The starting design was a 74-residue minibinder with two helices, set against a globin domain-containing protein from Cucujiformia.

Target sequence: MGIITSTFSYYMSRTDDPDPITTLTSRDKYVVQTSWAPVKKDLTGNGVALLLLFFDKFPEEKLHFPFKDVPKEELKGSKKFQAHCNSVMTNVDALIANLNDGELLVNLLEKLGKSHKRHQLKPPSFAHLKTTILELFSSFMNSEAIQTWDKLLGVAFSVIDQHL

Starting binder sequence: NSDAEEAEEERRRFIRRALRQARRLLREEREAEASGDPNAEEIKRRTEITIFIQALAGAFFFFLLGGFGDDDDQ

Predicted structure:
Amino acid sequence: MGIITSTFSYYMSRTDDPDPITTLTSRDKYVVQTSWAPVKKDLTGNGVALLLLFFDKFPEEKLHFPFKDVPKEELKGSKKFQAHCNSVMTNVDALIANLNDGELLVNLLEKLGKSHKRHQLKPPSFAHLKTTILELFSSFMNSEAIQTWDKLLGVAFSVIDQHL
Amino acid sequence: NSDAEEAEEERRRFIRRALRQARRLLREEREAEASGDPNAEEIKRRTEITIFIQALAGAFFFFLLGGFGDDDDQ
């Protein structure tokens, strides 16, 4: 009752004009949070599935990673690989869970920026990544949710492209 | 090597600029609320979404530019 009531009140209490800069609405935020629930049930497994699908669809992208020479079956079973995928998905989950708390989001962004030095070869194509994410999510999400994630990822990746 | 150093520096620069903008937006939100600005609700909505998008972009930047993290796990 409380979770459903709180979410419903948030959705129904607002004028839902798109933000002029991001194009996102309050309904978009609600759809992102609710559609994430099935992904959240297995963050590690879904993170592994995402990267393996990425490499299946775009084999050249694997060359950008330090594990480029590790066979797919060995990679699936690698606890180091699973831990990396879990770490990334857990960070995304925390952002989605707190998307209305700007101060917490700033602190999460700061923590992410301080967390690691990593071996990196070169950036992958964000267009290829977006395609992969939407394909994976289509097994969990209806068409409205996919449209919302398409918009969100487009805006987020355009922010990255401005800095690359 | 130098490609890896440039990628790491671009990531750090992105995070630093995003944090500066996000902190500025939060200050403006607090000022608008305190002054009773008629646009305070719109400012709050824009601030929340902008910070979320920057943080999400940052998470993907980390995801795609991070490796297994062998060195960072020690």
């Amino acid at each position: 009752m409380g979770i459903i009531t709180s979410t419903f009140s948030y959705y129904m209490s607002r004028t839902d004009d798109p933000d002029p800069i991001t194009t996102l609405t309050s309904r978009d935020k609600y759809v992102v949070q609710t559609s994430w629930a099935p992904v959240k049930k297995d963050l590690t497994g879904n993170g592994v599935a995402l990267l393996l699908l990425f490499f299946d669809k775009f084999p050249e992208e694997k060359l950008h990673f330090p594990f480029k020479d590790v066979p797919k079956e060995e990679l699936k079973g690698s606890k180091k690989f699973q831990a990396h995928c879990n770490s990334v998905m857990t960070n995304v989950d925390a952002l989605i869970a707190n998307l209305n708390d700007g101060e917490l989001l700033v602190n999460l962004l700061e923590k992410l920026g301080k967390s690691h030095k990593r071996h990196q070869l070169k950036p992958p194509s964000f267009a290829h990544l977006k395609t992969t994410i939407l394909e994976l999510f289509s097994s969990f999400m209806n068409s409205e949710a996919i449209q919302t994630w398409d918009k969100l990822l487009g805006v987020a990746f355009s922010v990255i492209d401005q800095h690359l | 090597n130098s490609d890896a150093e440039e990628a790491e520096e671009e990531r750090r620069r992105f995070i630093r600029r995003a944090l500066r903008q996000a902190r500025r937006l939060l200050r403006e939100e607090r000022e608008a609320e305190a002054s009773g600005d008629p646009n305070a609700e719109e400012i709050k909505r824009r601030t929340e979404i902008t910070i979320f998008i920057q943080a999400l972009a940052g998470a993907f930047f980390f995801f795609l530019l991070g490796g297994f993290g062998d060195d960072d796990d020690q």

Binder helix 2 supplied most of the interface, laying Phe52, Leu56, Phe60, Phe61 and their neighbours against hydrophobic residues of the target's helices. Helix 1 covered target Val106, Leu109 and Val159 and formed salt bridges to target Glu103 and Glu110. All structures and outcomes here were computed, and none was checked by experiment.

Each trial mutated the baseline, meaning the best binder up to that point.

## Trial 1: A4L

Binder Ala4, early in helix 1, only grazed target Gln120. With leucine there, the design scored about level with the baseline, which was retained. Leu4 reached target Arg118 and Leu121, but extra packing at this edge apparently mattered little.

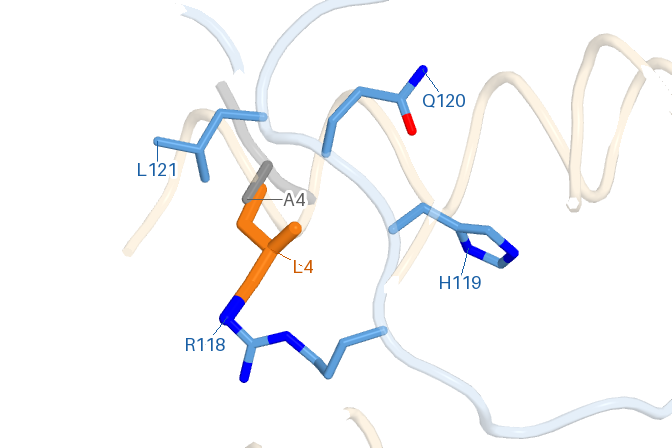
A4L, with the old side chain in gray, the new in orange, and target Arg118, Gln120 and Leu121 in blue. The close-ups each come from a single predicted structure, whose polar contacts are dashed; a bond that most other predictions lack is treated as absent in the text.

## Trial 2: L19W+E48H

Binder Leu19 in helix 1 lay against target Leu109 and Glu110, while Glu48 in helix 2 paired with target Lys29 and touched Asn100. The double mutant underperformed in silico and was dropped. Trp19 kept the same partners, but the nearby salt bridge from binder Arg23 to target Glu110 disappeared. His48 exchanged the Lys29 bridge for a hydrogen bond to the target Asn100 backbone. Lost charge pairing may have contributed, though neither mutation was tested alone.

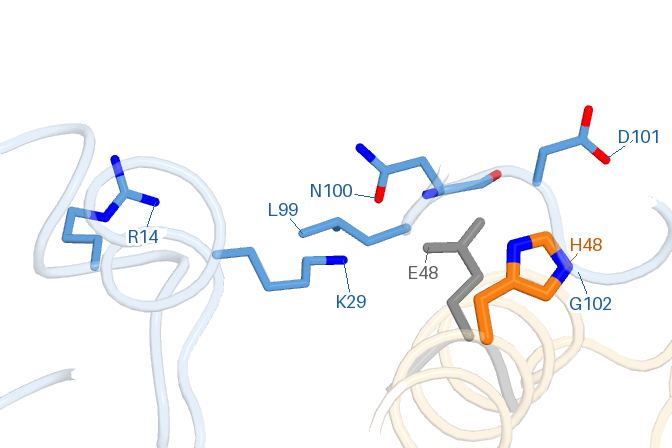
E48H beside target Lys29, Asn100 and Gly102.

## Trial 3: I15S+R46K

Binder Ile15 in helix 1 contacted target Leu109 and Gly113, and Arg46 in helix 2 formed a salt bridge with target Asp19. The calculation was largely indifferent, and the baseline stood. Ser15 only brushed Gly113 and Lys46 had no lasting partner, suggesting that the original contacts were dispensable.

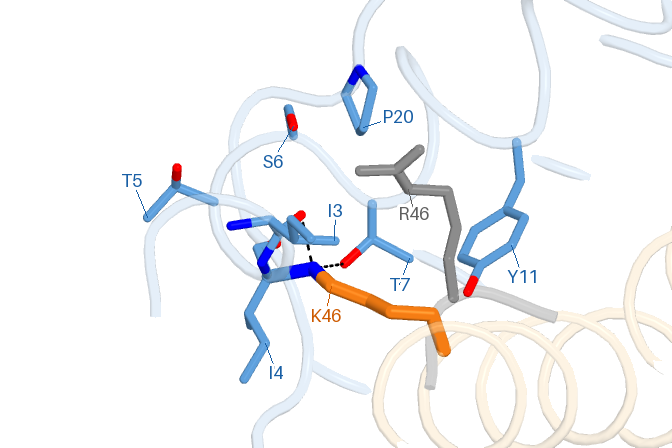
R46K with target Ile3, Tyr11 and Pro20.

## Trial 4: F61W

Binder Phe61 in helix 2 rested on target Ile160 and Leu164. Tryptophan was predicted to stabilize the complex, and F61W entered the baseline. Trp61 kept those partners and also reached target Phe126, while binder Phe63 gained contact with target Cys85 and a backbone hydrogen bond to His84. The larger indole probably filled hydrophobic space that the phenyl ring had left open.

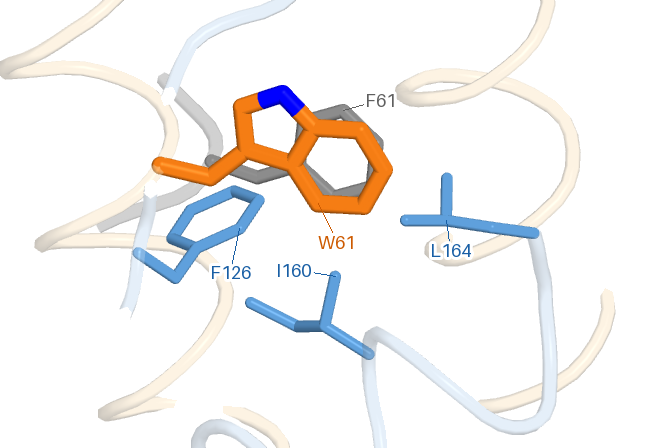
F61W among target Phe126, Ile160 and Leu164.

## Trial 5: R17M

Binder Arg17 in helix 1 leaned on target His163. Methionine made no appreciable difference to the prediction and was not adopted. It met the same histidine, so this contact seemed to need no positive charge.

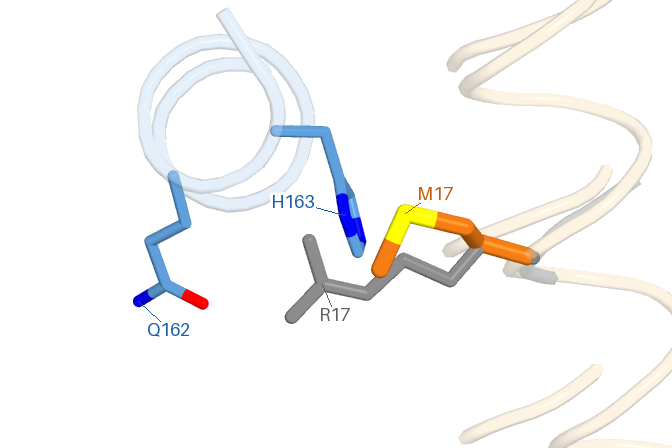
R17M next to target Gln162 and His163.

## Trial 6: A7N+A55W

Binder Ala7 in helix 1 had no persistent target contact, whereas Ala55 in helix 2 sat against target Leu95. This pair scored far below the baseline and was discarded. Asn7 remained unengaged, but Trp55 pressed into target Leu95, Leu105, Leu108 and Leu109 and hydrogen-bonded to the Leu105 backbone. The binder shifted, separating its Leu56 from target Val92 and its Phe62 from target Val88. A bulky ring at a close helix contact was the likely cause, although A55W was not isolated.

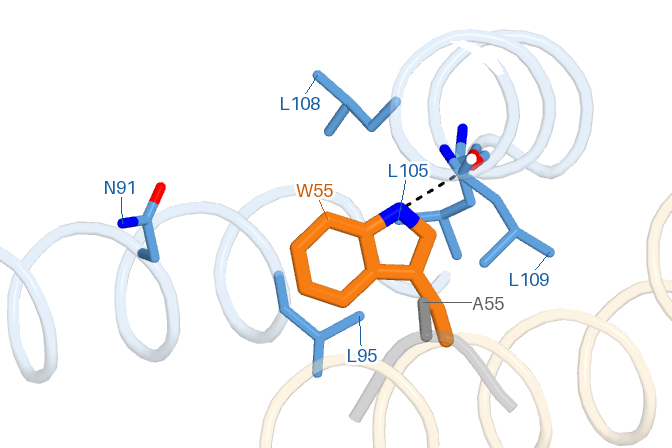
A55W with target Leu95, Leu105, Leu108 and Leu109.

## Trial 7: R30L+F63L

Binder Arg30 in helix 1 formed a salt bridge to target Glu103, and Phe63 in helix 2 nestled among target Leu50, Leu51, Cys85 and Val88. The variant performed much like the baseline in silico and was set aside. Leu30 lost the bridge, while Leu63 still met target Leu51 and Val88 and kept the backbone hydrogen bond to His84. A smaller hydrophobic side chain appeared adequate there.

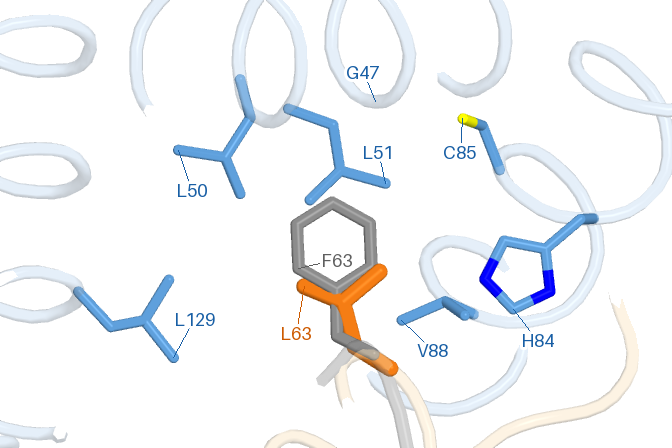
F63L among target Leu50, Leu51, Cys85 and Val88.

## Trial 8: E48D

Binder Glu48, paired with target Lys29 and touching Asn100, was shortened by a methylene group. The calculation favored the change, and E48D was carried forward. Asp48 gave up the salt bridge but hydrogen-bonded to the backbone of target Gly102, and binder Lys44 bonded to the backbone of target Asn100. The shorter carboxylate may have suited the start of the target helix at Gly102, where backbone NH groups typically need partners.

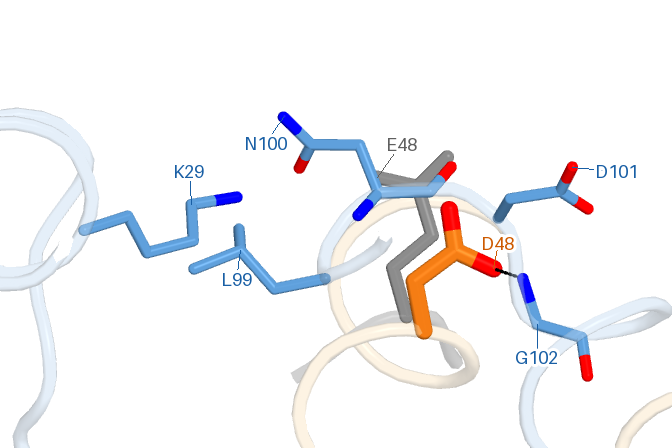
E48D near target Lys29, Asn100 and Gly102.

## Trial 9: L26V

Binder Leu26 in helix 1 covered target Gly102, Glu103 and Val106. Valine left the computed standing essentially unchanged, so leucine stayed. Val26 reached only Glu103, which suggested that this patch tolerated looser packing.

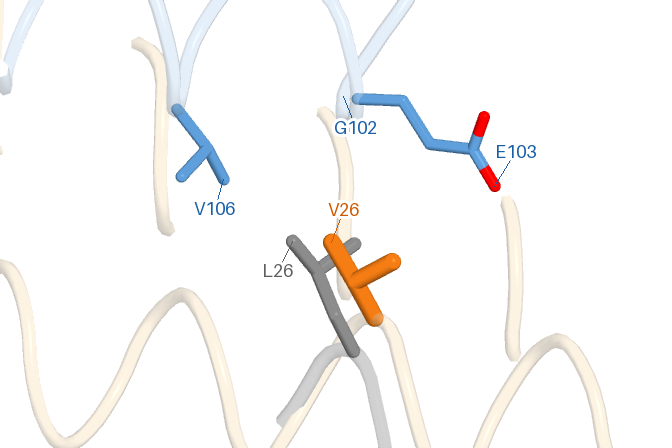
L26V facing target Gly102, Glu103 and Val106.

## Trial 10: A55E+F62N

In binder helix 2, Ala55 touched target Leu95, and Phe62 contacted target His84, Val88, Leu112 and His116. Together the mutations were predicted to destabilize the complex severely, and neither was kept. Glu55 lay among target Leu95, Leu105, Leu108 and Leu109, with a hydrogen bond to the Leu109 backbone, while Asn62 scarcely reached the target. Burying a carboxylate among leucines and removing aromatic packing could each have been costly, and their shares could not be separated.

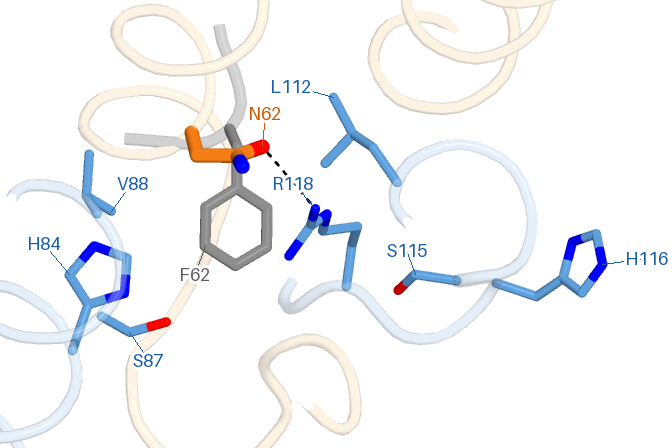
F62N with target His84, Val88, Leu112 and His116.

## Trial 11: Q54L+F68D

Binder Gln54 in helix 2 skimmed target Leu109 and Val159, and Phe68 in the tail touched target Phe67. The result was a near tie in silico, leaving the baseline in place. Leu54 made only glancing contacts, and Asp68 just brushed target His84. Neither position seemed to contribute much.

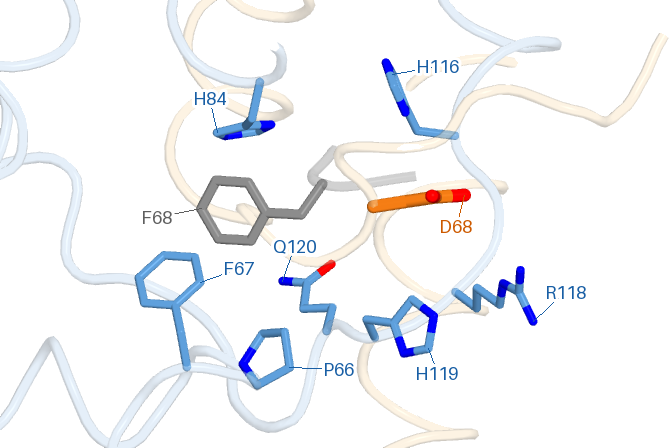
F68D near target Phe67 and His84.

## Trial 12: F52Y

Binder Phe52 in helix 2 occupied a pocket of target Leu95, Ile96, Leu99, Leu105 and Leu152. Tyrosine was strongly disfavored by the calculation and was rejected. Tyr52 lost Ile96 but kept the other partners, a small change for so large an effect. Most likely its hydroxyl had to shed water and found no compensating hydrogen bond in the nonpolar pocket.

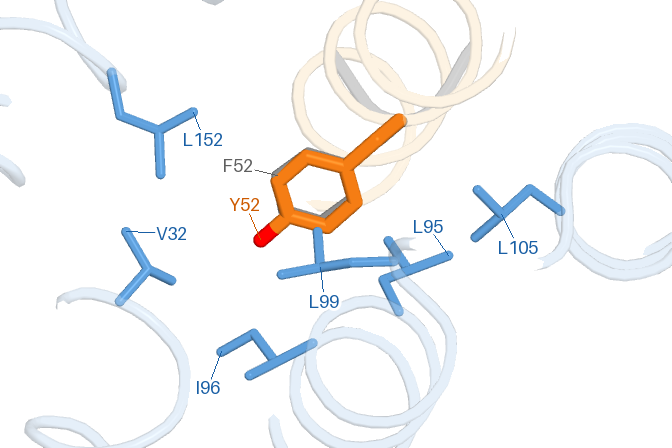
F52Y among target Leu95, Ile96, Leu99, Leu105 and Leu152.

## Trial 13: D71A+D72P

In the binder's tail, Asp71 touched target Lys80 and Asp72 had no regular partner. The mutant scored about the same as the baseline and did not replace it. Ala71 grazed target Arg118 and Pro72 stayed free, as might be expected of a loosely attached tail.

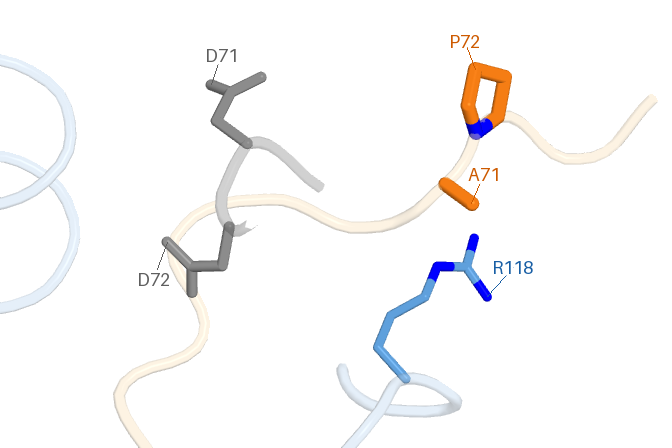
D71A+D72P near target Arg118, with the old binder laid onto the new pose.

## Trial 14: E10A+E29A

In binder helix 1, Glu10 lay against target Leu164, while Glu29 made no sustained contact. The double mutant outperformed the baseline in silico and succeeded it. Ala10 hardly touched Leu164, Ala29 stayed unengaged, and binder Arg13 gained a hydrogen bond to the target His163 backbone. These contacts did not clearly explain the gain. Alanine's helix preference or the reduced negative charge may have helped, but neither mutation could be credited alone.

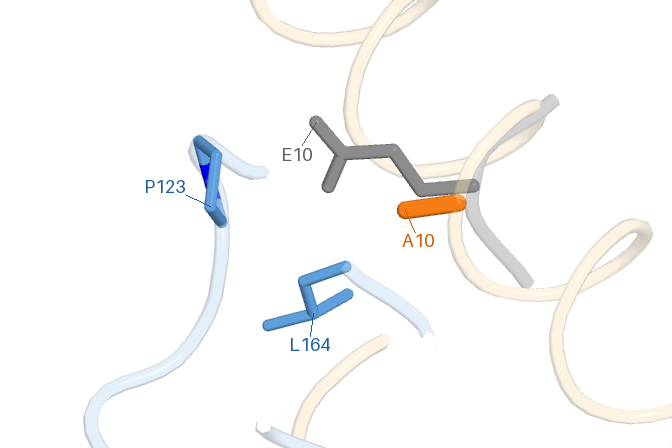
E10A with target Pro123 and Leu164.

## Trial 15: D3E+L64A

Binder Asp3 in helix 1 touched target Lys122, and Leu64 in helix 2 contacted target Phe54, Pro124, Phe126 and Leu129. The prediction hardly moved, and the baseline was kept. Glu3 made only faint contacts. Ala64 retained Pro124 and formed a backbone hydrogen bond to target Gln120, perhaps offsetting the lost packing.

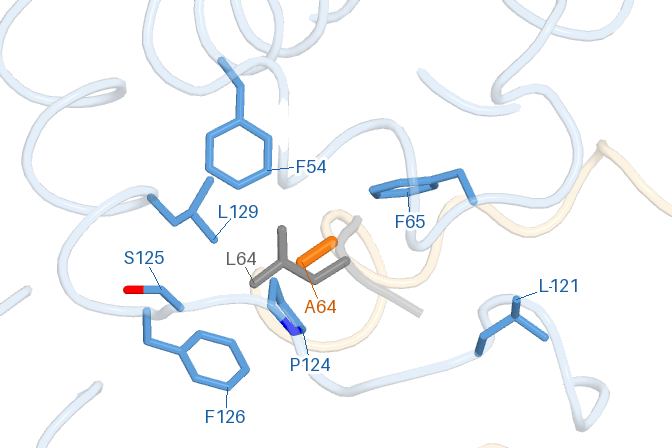
L64A among target Phe54, Pro124, Phe126 and Leu129.

## Trial 16: D48E+L64F

Binder Asp48 touched target Asn100 and bonded to the Gly102 backbone, while binder Leu64 sat in the hydrophobic patch around target Phe126. The combination scored below the baseline and was not retained. Phe64 kept leucine's partners. Glu48 recovered the salt bridge to target Lys29, but its bond to Gly102 vanished, as did that from binder Lys44 to Asn100. This agreed with trial 8, although a cost from Phe64 could not be excluded.

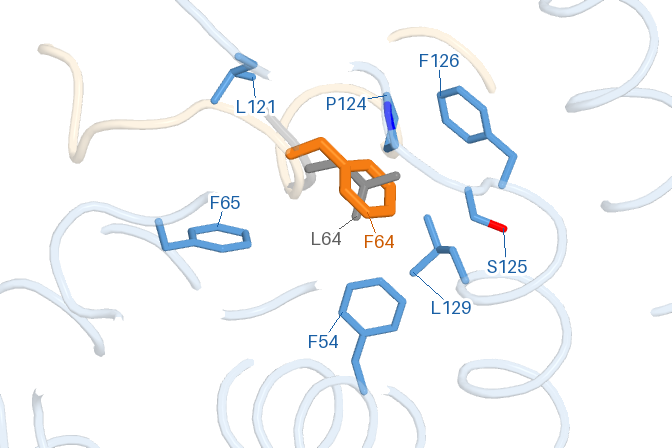
L64F with target Phe54, Pro124, Phe126 and Leu129.

## Trial 17: R20D

Binder Arg20 in helix 1 made marginal contact with target Asp17. Reversing its charge was roughly neutral in the calculation, so arginine remained. Asp20 had no stable target contact, and the position was probably too peripheral for its charge to matter.

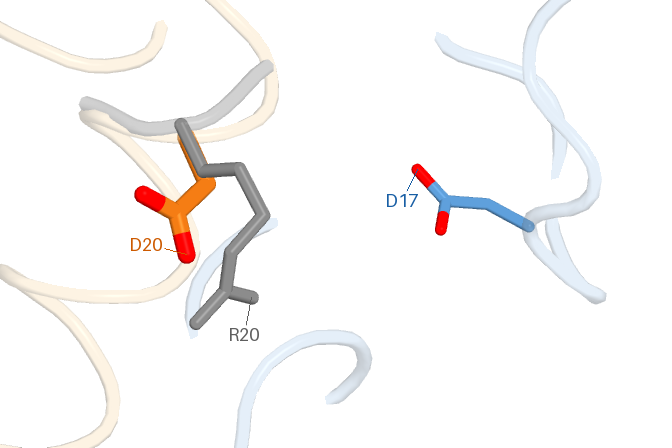
R20D and target Asp17.

## The final design and the target's preferences

The best design overall came from trial 14 and carried E10A+E29A+E48D+F61W. It scored far above the start, and its interface was predicted with confidence.

Final binder sequence: NSDAEEAEEARRRFIRRALRQARRLLREAREAEASGDPNAEEIKRRTDITIFIQALAGAFWFFLLGGFGDDDDQ

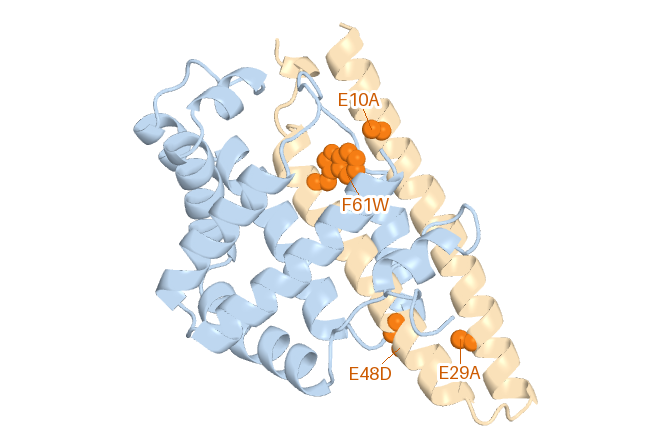
The final complex, with the target in pale blue, the binder in pale orange and side chains that differ from the start as orange spheres.

The predictions favored a binder with a hydrophobic face along helix 2. On that face they preferred phenylalanine to tyrosine at 52 and tryptophan to phenylalanine at 61. Small alanine appeared to suit position 55, though both replacements came with a second mutation. Binder Leu56 and Phe60 also lay in the modelled core but were never varied, while smaller nonpolar residues were tolerated at 63 and 64.

At the binder's rim, the calculation favored aspartate at 48, within hydrogen-bonding reach of the target backbone, and alanines at 10 and 29 as a pair. The tail and the salt bridges from binder Arg30 and Arg46 seemed to matter little. The changes to avoid, by these predictions, lay in the core: a hydroxyl at 52 and, less certainly, bulk or charge at 55 and a small polar residue at 62.